The target was a transport-associated OB type 1 domain-containing protein from Sulfurovum, or possibly one domain of it: MSRIIATIKKIESIDSLNVVTFVANGSRLTMVSLELGEDISLGRSVTLSCKPTSVALAKPEILQDDMQMLLSYANQITVTITSIDKGRLLSSVLLRFGDATLEALIITASLERMGFEAGDTAVALIKVSDLSILEVLDA

The starting binder was a nanobody, numbered here sequentially along its chain: EVQLVESGGGLVQTGDSLRLSCAASGSEDNYYDMAWFRQAPGKQRELVARVQSNGIPIYADFAKVRFTISRDTAKQTVYLQMSSLRPEDTAVYYCAVYDEGKKYWGQGTQVTVSS

Co-folded model of the target and the binder:
């Protein structure tokens, strides 16, 4: 489970549906939840989590041709690849996002096709339903 | 809405350096990406460089060696330092901002590099 410390910037709700916007490491992040704890409020710091299988990677060239505007992912964050643990079928890619470390599990064939190496810049794509609040941090 | 004002363009000679500036206003905060594009006569507009709100830059291949993008978050301003300019760098240079799923453009500043 990847963990990101974030601050709640905006909450938009209709009935049980909540769209929460955060700021983390200089970027906006968005989560959708059908349930928010009573201690979830503007300005609070939280730990966000996402599964390694929920982190997709794109080459940074998607930012050059407005291709990022053609994707429904609300979370398109620029990251640096710090290491790659290449397996036969699956590879674990560790990513730096400010002070946070993320993990992406990628089919090895896809990783080889894309040509990623440690030190490369990538864009992490995370669906709004694939982020969750793990805990609320004390002020 | 976001408003962009570019400056710093002009006529220079091959080998010169030039620094472009773009000031943004009208966003609710400064958590947005800023970019420079250019468009030469008869060509499609192309990315030069983009810097995310977290400071990470992305460069087109032609720009990686000779150009540097930077931003001053306090001034909501992005800069493009261009070195070793060539006649093929002649273009209108545009500032762009990506904010909350929308893309905003400046009016552009002309850069002309003579032999």
């Amino acid at each position: 489970m990847s963990r990101i410390i974030a601050t709640i910037k905006k909450i938009e709700s209709i009935d049980s549906l909540n769209v929460v916007t955060f700021v983390a490491n200089g970027s906006r992040l968005t989560m959708v939840s059908l349930e928010l704890g009573e201690d979830i409020s503007l300005g609070r710091s939280v730990t966000l989590s996402c599964k390694p299988t929920s982190v997709a990677l794109a080459k940074p060239e998607i930012l050059q041709d407005d291709m990022q505007m053609l994707l429904s992912y609300a979370n398109q964050i620029t990251v640096t690849i710090t290491s790659i643990d290449k397996g036969r079928l699956l590879s674990s890619v560790l990513l730096r996002f400010g002070d946070a470390t993320l993990e992406a599990l990628i089919i090895t064939a896809s990783l080889e096709r894309m040509g990623f190496e440690a030190g490369d810049t990538a864009v992490a794509l995370i669906k709004v339903s694939d982020l969750s609040i793990l805990e609320v941090l004390d002020a | 809405e976001v408003q962009l004002v570019e400056s710093g363009g002009g006529l220079v000679q091959t080998g010169d350096s030039l620094r472009l500036s773009c000031a943004a206003s009208g966003s609710e905060d400064n958590y947005y990406d800023m970019a420079w594009f250019r468009q030469a006569p008869g060509k499609q507009r192309e990315l030069v460089a983009r810097v995310q709100s977290n400071g990470i830059p992305i460069y087109a291949d032609f720009a990686k060696v000779r150009f540097t993008i930077s931003r001053d978050t306090a001034k909501q301003t992005v800069y493009l330092q261009m070195s070793s300019l060539r006649p093929e760098d002649t273009a209108v240079y545009y500032c762009a901002v990506y904010d909350e799923g929308k893309k905003y453009w400046g009016q552009g500043t002309q850069v002309t590099v003579s032999s």

The site comprised a strand-and-loop surface around target Val23, Gly26 and Arg28, a strand bearing Thr78, and a largely helical stretch from Pro60 to Met69. The nanobody's CDR1 lay against the first of these, CDR2 reached from Gly26 across Thr78 to Leu63, and CDR3 met Arg28, Asp66 and Met69. All structures and binding effects described here were computed, not measured. Each mutant was compared with the baseline, the best design up to that point, which was initially the starting nanobody.

With Tyr31Val/Lys103Gly, the target was predicted to be held far more weakly. Binder Tyr31 had rested on target Val23, Gly26 and Arg28, with a backbone hydrogen bond to Arg28, while Lys103 had formed a salt bridge with target Asp66. The mutant could not be placed reliably, but losing both an aromatic ring and a charge pair was a plausible cause.

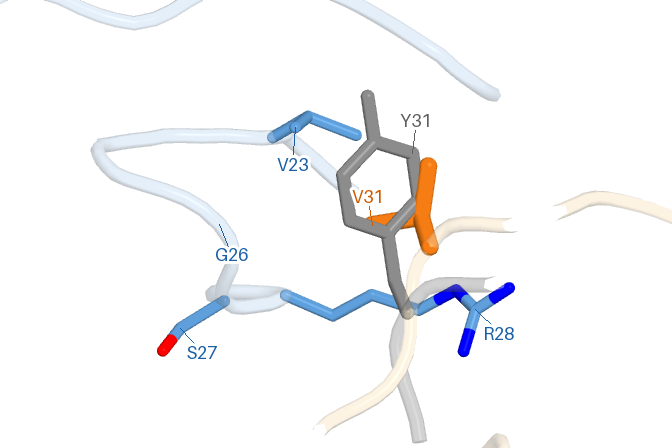
Tyr31Val beside target Val23, Gly26 and Arg28, with the old side chain gray, the new one orange and target residues blue. In every panel, a dashed line is a polar contact in that particular model; the discussion ignores those that don't recur across predictions.

For Asn30Asp/Asn54Gly, predicted binding was about level with the baseline. Binder position 30 made no stable contact in either form, and Gly54 gave up the asparagine's packing on target Gly26. The salt bridge from binder Asp29 to target Lys9 also disappeared, as did the hydrogen bond from binder Arg50 to the target Leu63 backbone, suggesting that neither was indispensable.

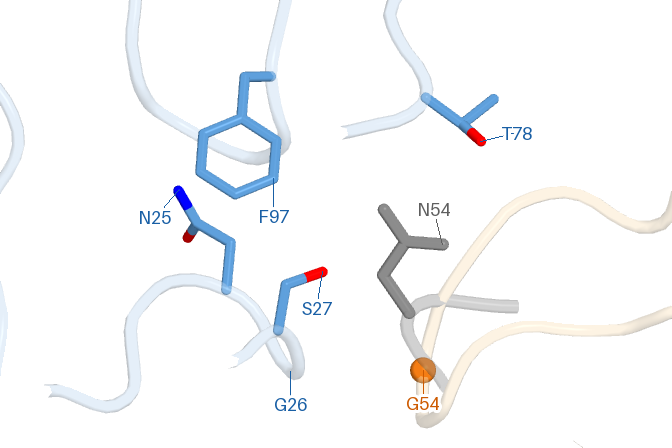
Asn54Gly with target Asn25, Gly26 and Thr78.

Introducing Glu100Val/Lys103Ser lowered the predicted affinity. Binder Glu100 had only grazed target Lys10 and Arg28, whereas serine at 103 could not reproduce the salt bridge to target Asp66. No dependable pose emerged, and removing an acid near the target's basic residues may also have contributed.

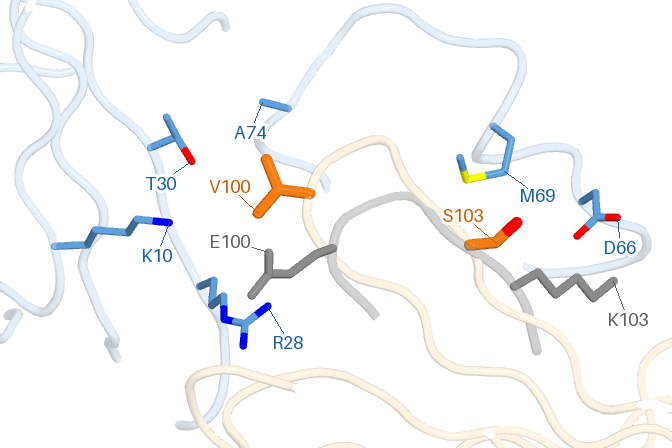
Glu100Val/Lys103Ser with target Lys10, Arg28, Asp66 and Met69.

Ser27Asp/Arg50Gly was expected to hold the target much more weakly. Binder Ser27 had been at the fringe of target Arg28, while Arg50 had packed on target Leu63 and bonded to its backbone. Glycine offered no side chain to cover that leucine, although the uncertain pose left the blame unassigned.

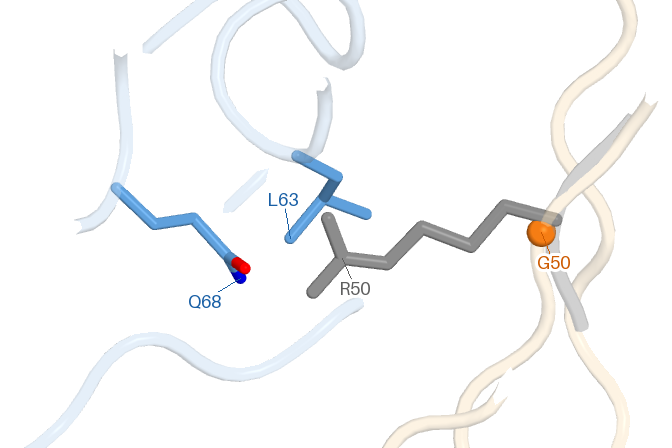
Arg50Gly with target Leu63 and Gln68.

In Asn54Val/Lys103Asn, computed binding fell below the baseline. The binder again lacked the positive charge facing target Asp66, and a branched valine replaced the asparagine against target Gly26. Either might have disturbed the complex, which was not modelled with confidence.

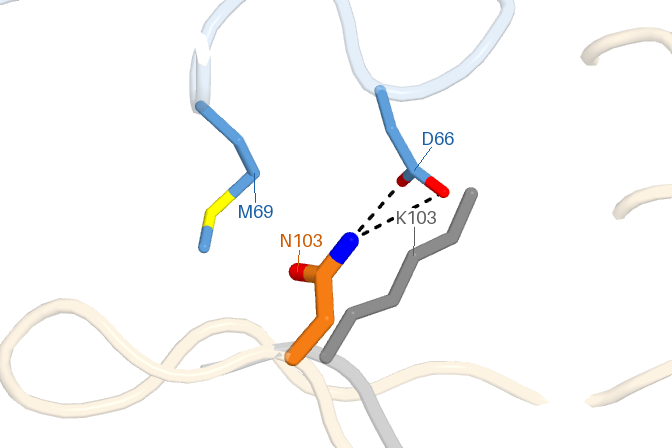
Lys103Asn with target Asp66 and Met69.

Introducing Ser27Thr/Asn54Ala left the predicted affinity essentially unchanged. Binder Thr27 had no persistent contact, and Ala54 only brushed target Asn25 and Gly26. Binder Gln52 exchanged its packing and side-chain hydrogen bond at target Thr78 for a bond to target Ser27. As with glycine, a small residue at 54 appeared acceptable.

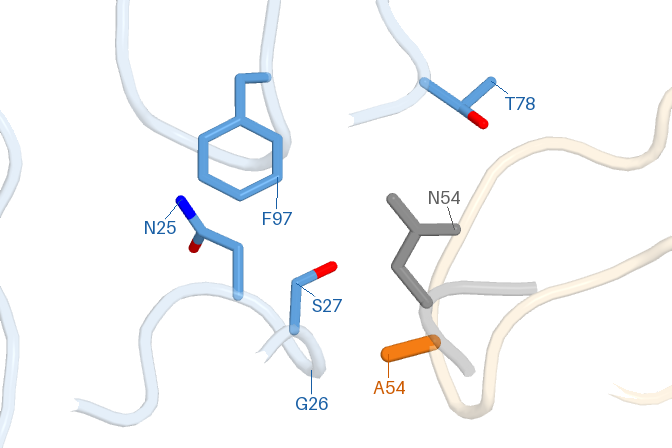
Asn54Ala with target Asn25, Gly26 and Thr78.

With Arg50Lys/Ser53Leu, the target was predicted to be held about as tightly as before. Binder Lys50 left target Leu63 to hydrogen-bond with target Gln68, and Leu53 packed on target Gly26 where serine had bonded to the backbone. Binder Glu100 gained a salt bridge to target Lys10, while Tyr31 and Gln52 lost some packing, so the changes may have cancelled.

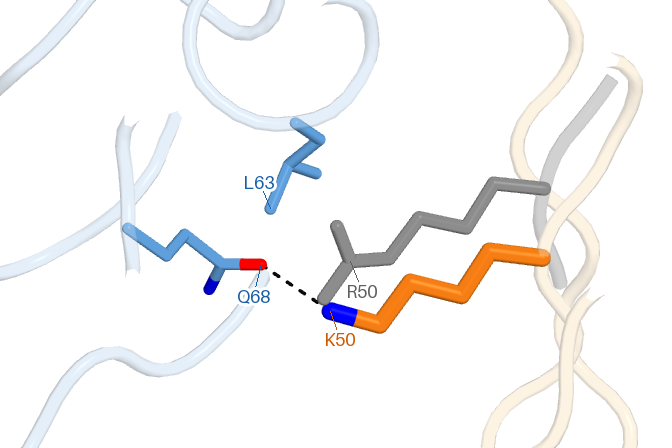
Arg50Lys with target Leu63 and Gln68.

For Tyr31Phe/Tyr98Asn, modelled binding declined, and no reliable pose was found. Phenylalanine preserved the ring at binder position 31, whereas asparagine removed the one at 98, where tyrosine had packed on target Gln68 and Met69 and hydrogen-bonded to Asp66. The more drastic change at 98 was the likelier cause, though it was not isolated.

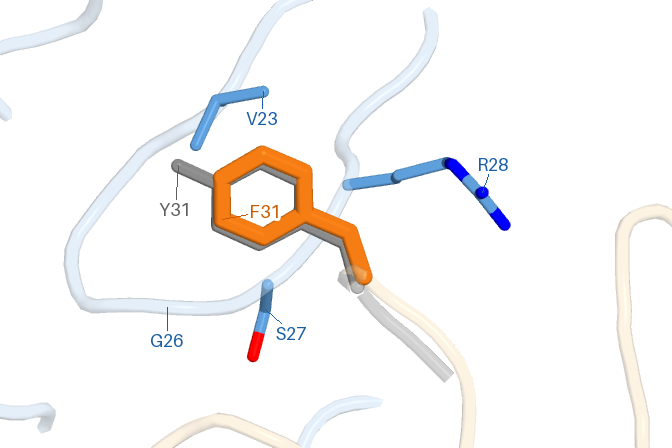
Tyr31Phe with target Val23, Gly26 and Arg28.

Introducing Asp29Phe/Asn54Ile reduced the predicted affinity and left the pose unresolved. Phenylalanine could not replace the salt bridges from binder Asp29 to target Lys9 and Arg28. Isoleucine, like valine, branches near the backbone and may have fitted poorly against target Gly26, where glycine and alanine had been tolerated.

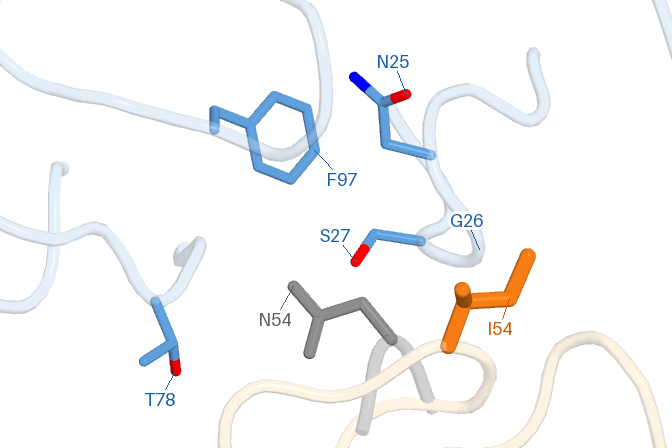
Asn54Ile with target Asn25, Gly26 and Thr78.

Asp99Glu/Gly101Trp was expected to hold the target about equally well. The longer acid at binder position 99 lost the salt bridge to target Arg28 and scarcely reached that residue. Trp101 packed on target Ala74 and Gln76, where glycine had merely skimmed Met69, and this added surface may have offset the loss.

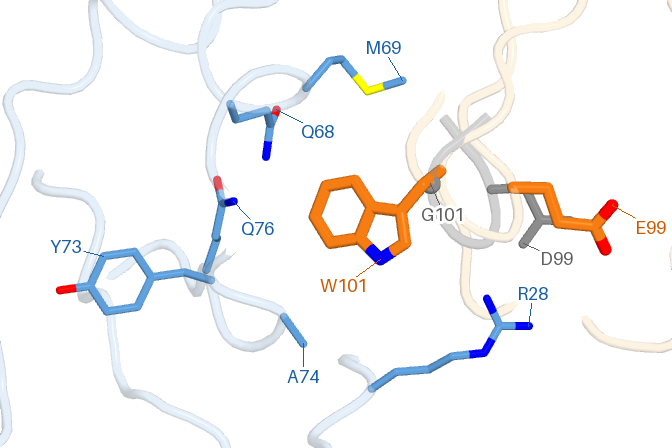
Asp99Glu/Gly101Trp with target Arg28, Met69, Ala74 and Gln76.

In Arg50Lys/Ser53Gly, computed binding stayed near the baseline. Binder Lys50 again bonded to target Gln68, this time retaining contact with Leu63, while Gly53 lost the hydrogen bond to target Gly26. Binder Gln52 and Asn54 gained backbone partners at target Gln76 and Thr78, respectively, but Tyr31 lost its bond to target Arg28. Rearranging these polar contacts brought no evident benefit.

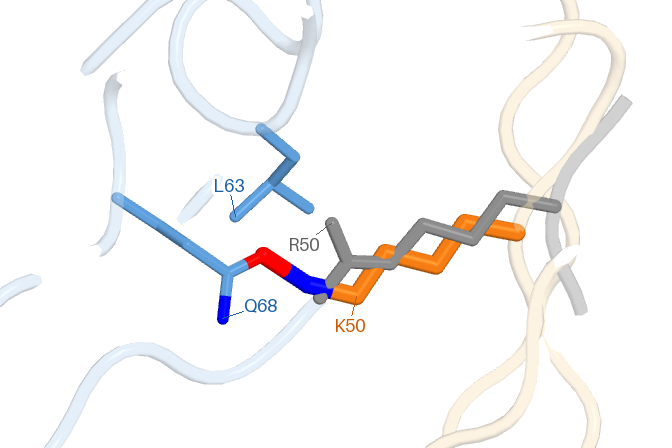
Arg50Lys with target Leu63 and Gln68.

Introducing Arg50Phe/Tyr59Leu greatly raised the predicted affinity, and this mutant became the baseline. Binder Phe50 packed on target Leu63 without the arginine's hydrogen bond, and framework Leu47 joined it there. Binder Gln52 gained contacts with target Gln76 and Ile77. Leu59 made no lasting contact, whereas tyrosine had grazed target Gln64. An aromatic ring probably suited the nonpolar leucine better than a charged side chain did, although a contribution from Leu59 could not be excluded.

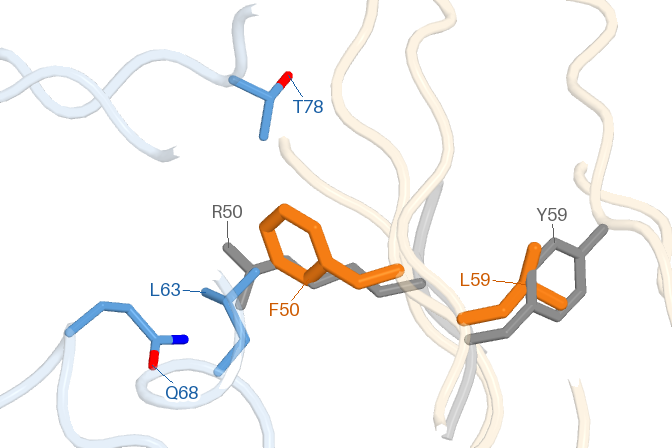
Arg50Phe/Tyr59Leu with target Leu63, Gln68 and Thr78.

With Asn30Asp/Lys102Pro added to this baseline, the target was predicted to be held far more weakly. Neither original binder residue had a stable contact, and the mutant's pose was uncertain, so contacts did not explain the result. Because Asn30Asp had been tolerated earlier, suspicion fell on proline, which may have distorted CDR3 beside Lys103.

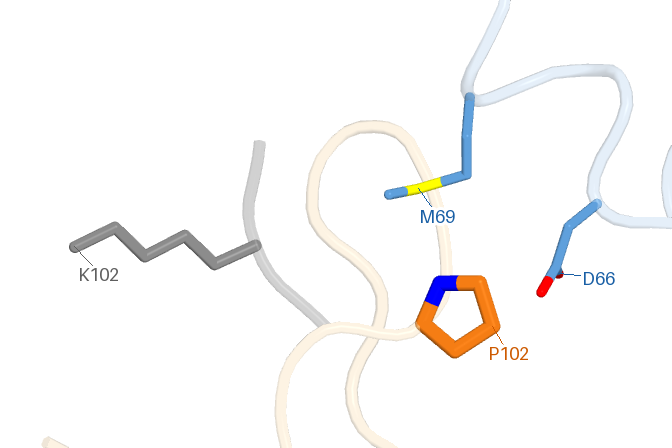
Lys102Pro laid onto the baseline pose, with target Asp66 and Met69.

For Ile56Asn/Tyr98Trp, predicted binding dropped sharply, with no trustworthy pose. Binder Ile56 had packed on target Thr78 and Val79, a role ill suited to polar asparagine. Tryptophan at 98 was bulkier than tyrosine and lacked its hydroxyl for bonding to target Asp66. Either substitution could have been responsible.

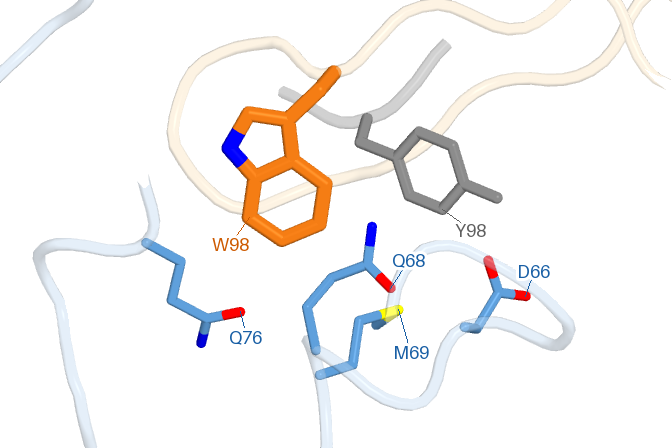
Tyr98Trp with target Asp66, Gln68 and Met69.

Introducing Ser27Asp/Ser53Lys markedly lowered the predicted affinity, again without a settled pose. Binder Ser53 had packed on and bonded to target Gly26, yet mutants with leucine or glycine there had fared about as well as their baseline. The lysine's charge, near target Arg28, may have been unfavorable. Alternatively, the cause lay in Ser27Asp, now present in two strongly disfavored mutants.

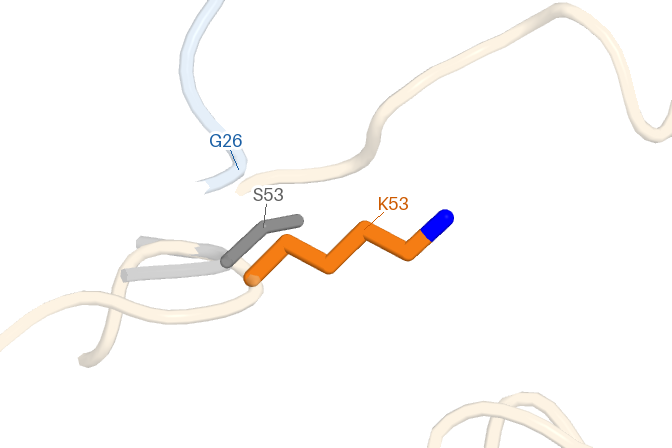
Ser53Lys with target Gly26.

Tyr32Phe/Gln52Ala was expected to hold the target more tightly and became the baseline. Binder position 32 had no steady contact before or after. Ala52 retained packing on target Thr78 but gave up the glutamine's hydrogen bonds to Gln76 and Thr78 and its contact with Ile77. Binder Asn54 regained packing on target Gly26, while Asn54 and Ile58 each lost a contact with target Thr78. These changes did not readily explain the gain, which might have reflected less crowding at 52 or an internal effect of Phe32.

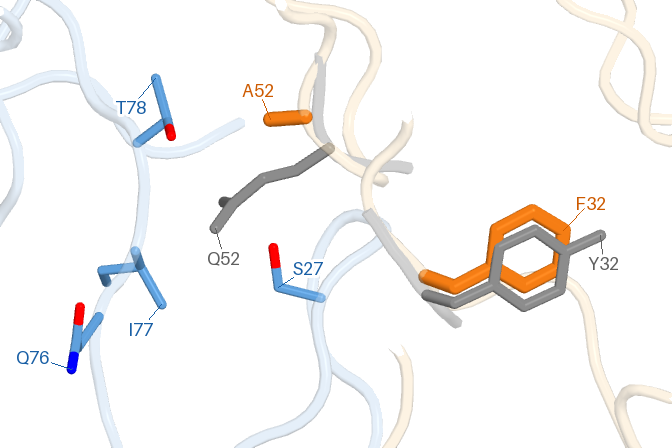
Tyr32Phe/Gln52Ala with target Gln76, Ile77 and Thr78.

The best design overall thus carried Tyr32Phe/Arg50Phe/Gln52Ala/Tyr59Leu. It was predicted to bind far better than the starting nanobody, with an interface modelled at moderate confidence.

Its sequence was: EVQLVESGGGLVQTGDSLRLSCAASGSEDNYFDMAWFRQAPGKQRELVAFVASNGIPILADFAKVRFTISRDTAKQTVYLQMSSLRPEDTAVYYCAVYDEGKKYWGQGTQVTVSS

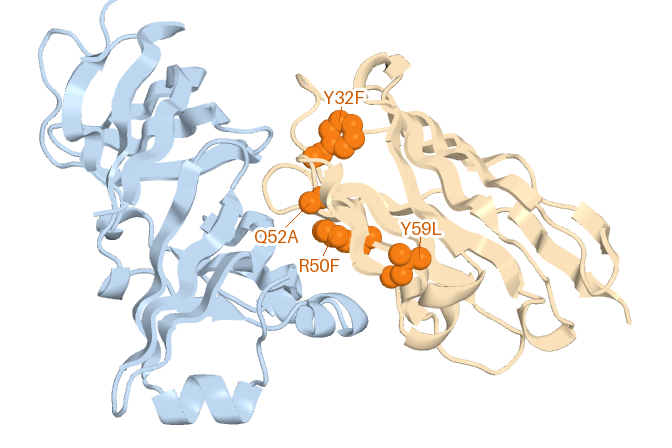
The final complex, with the target pale blue, the binder pale orange and side chains differing from the start as orange spheres.

Taken together, the predictions favored nonpolar contact at one part of the site and complementary charges at others, though the paired substitutions left individual contributions inferred. Target Leu63 was best served by binder Phe50, flanked by Leu47 and Ile58. At target Thr78, a small Ala52 and a hydrophobic Ile56 sufficed, alongside a hydrogen bond from Asn54 to the target backbone. Binder Tyr31 covered target Val23, Gly26 and Arg28, and Tyr98 combined packing on target Met69 with a hydrogen bond to Asp66. The acidic binder residues Asp29, Asp99 and Glu100 met target Lys9, Arg28 and Lys10, while binder Lys103 paired with target Asp66.

The predictions argued for keeping Tyr31, Tyr98, Ile56, Asp29 and Lys103 on the binder, since every mutant that replaced one of them fared worse. They also cautioned against aspartate at binder position 27, glycine at 50, lysine at 53, valine or isoleucine at 54, and proline at 102. Within CDR2, close nonpolar packing appeared to be favored over preserving every hydrogen bond.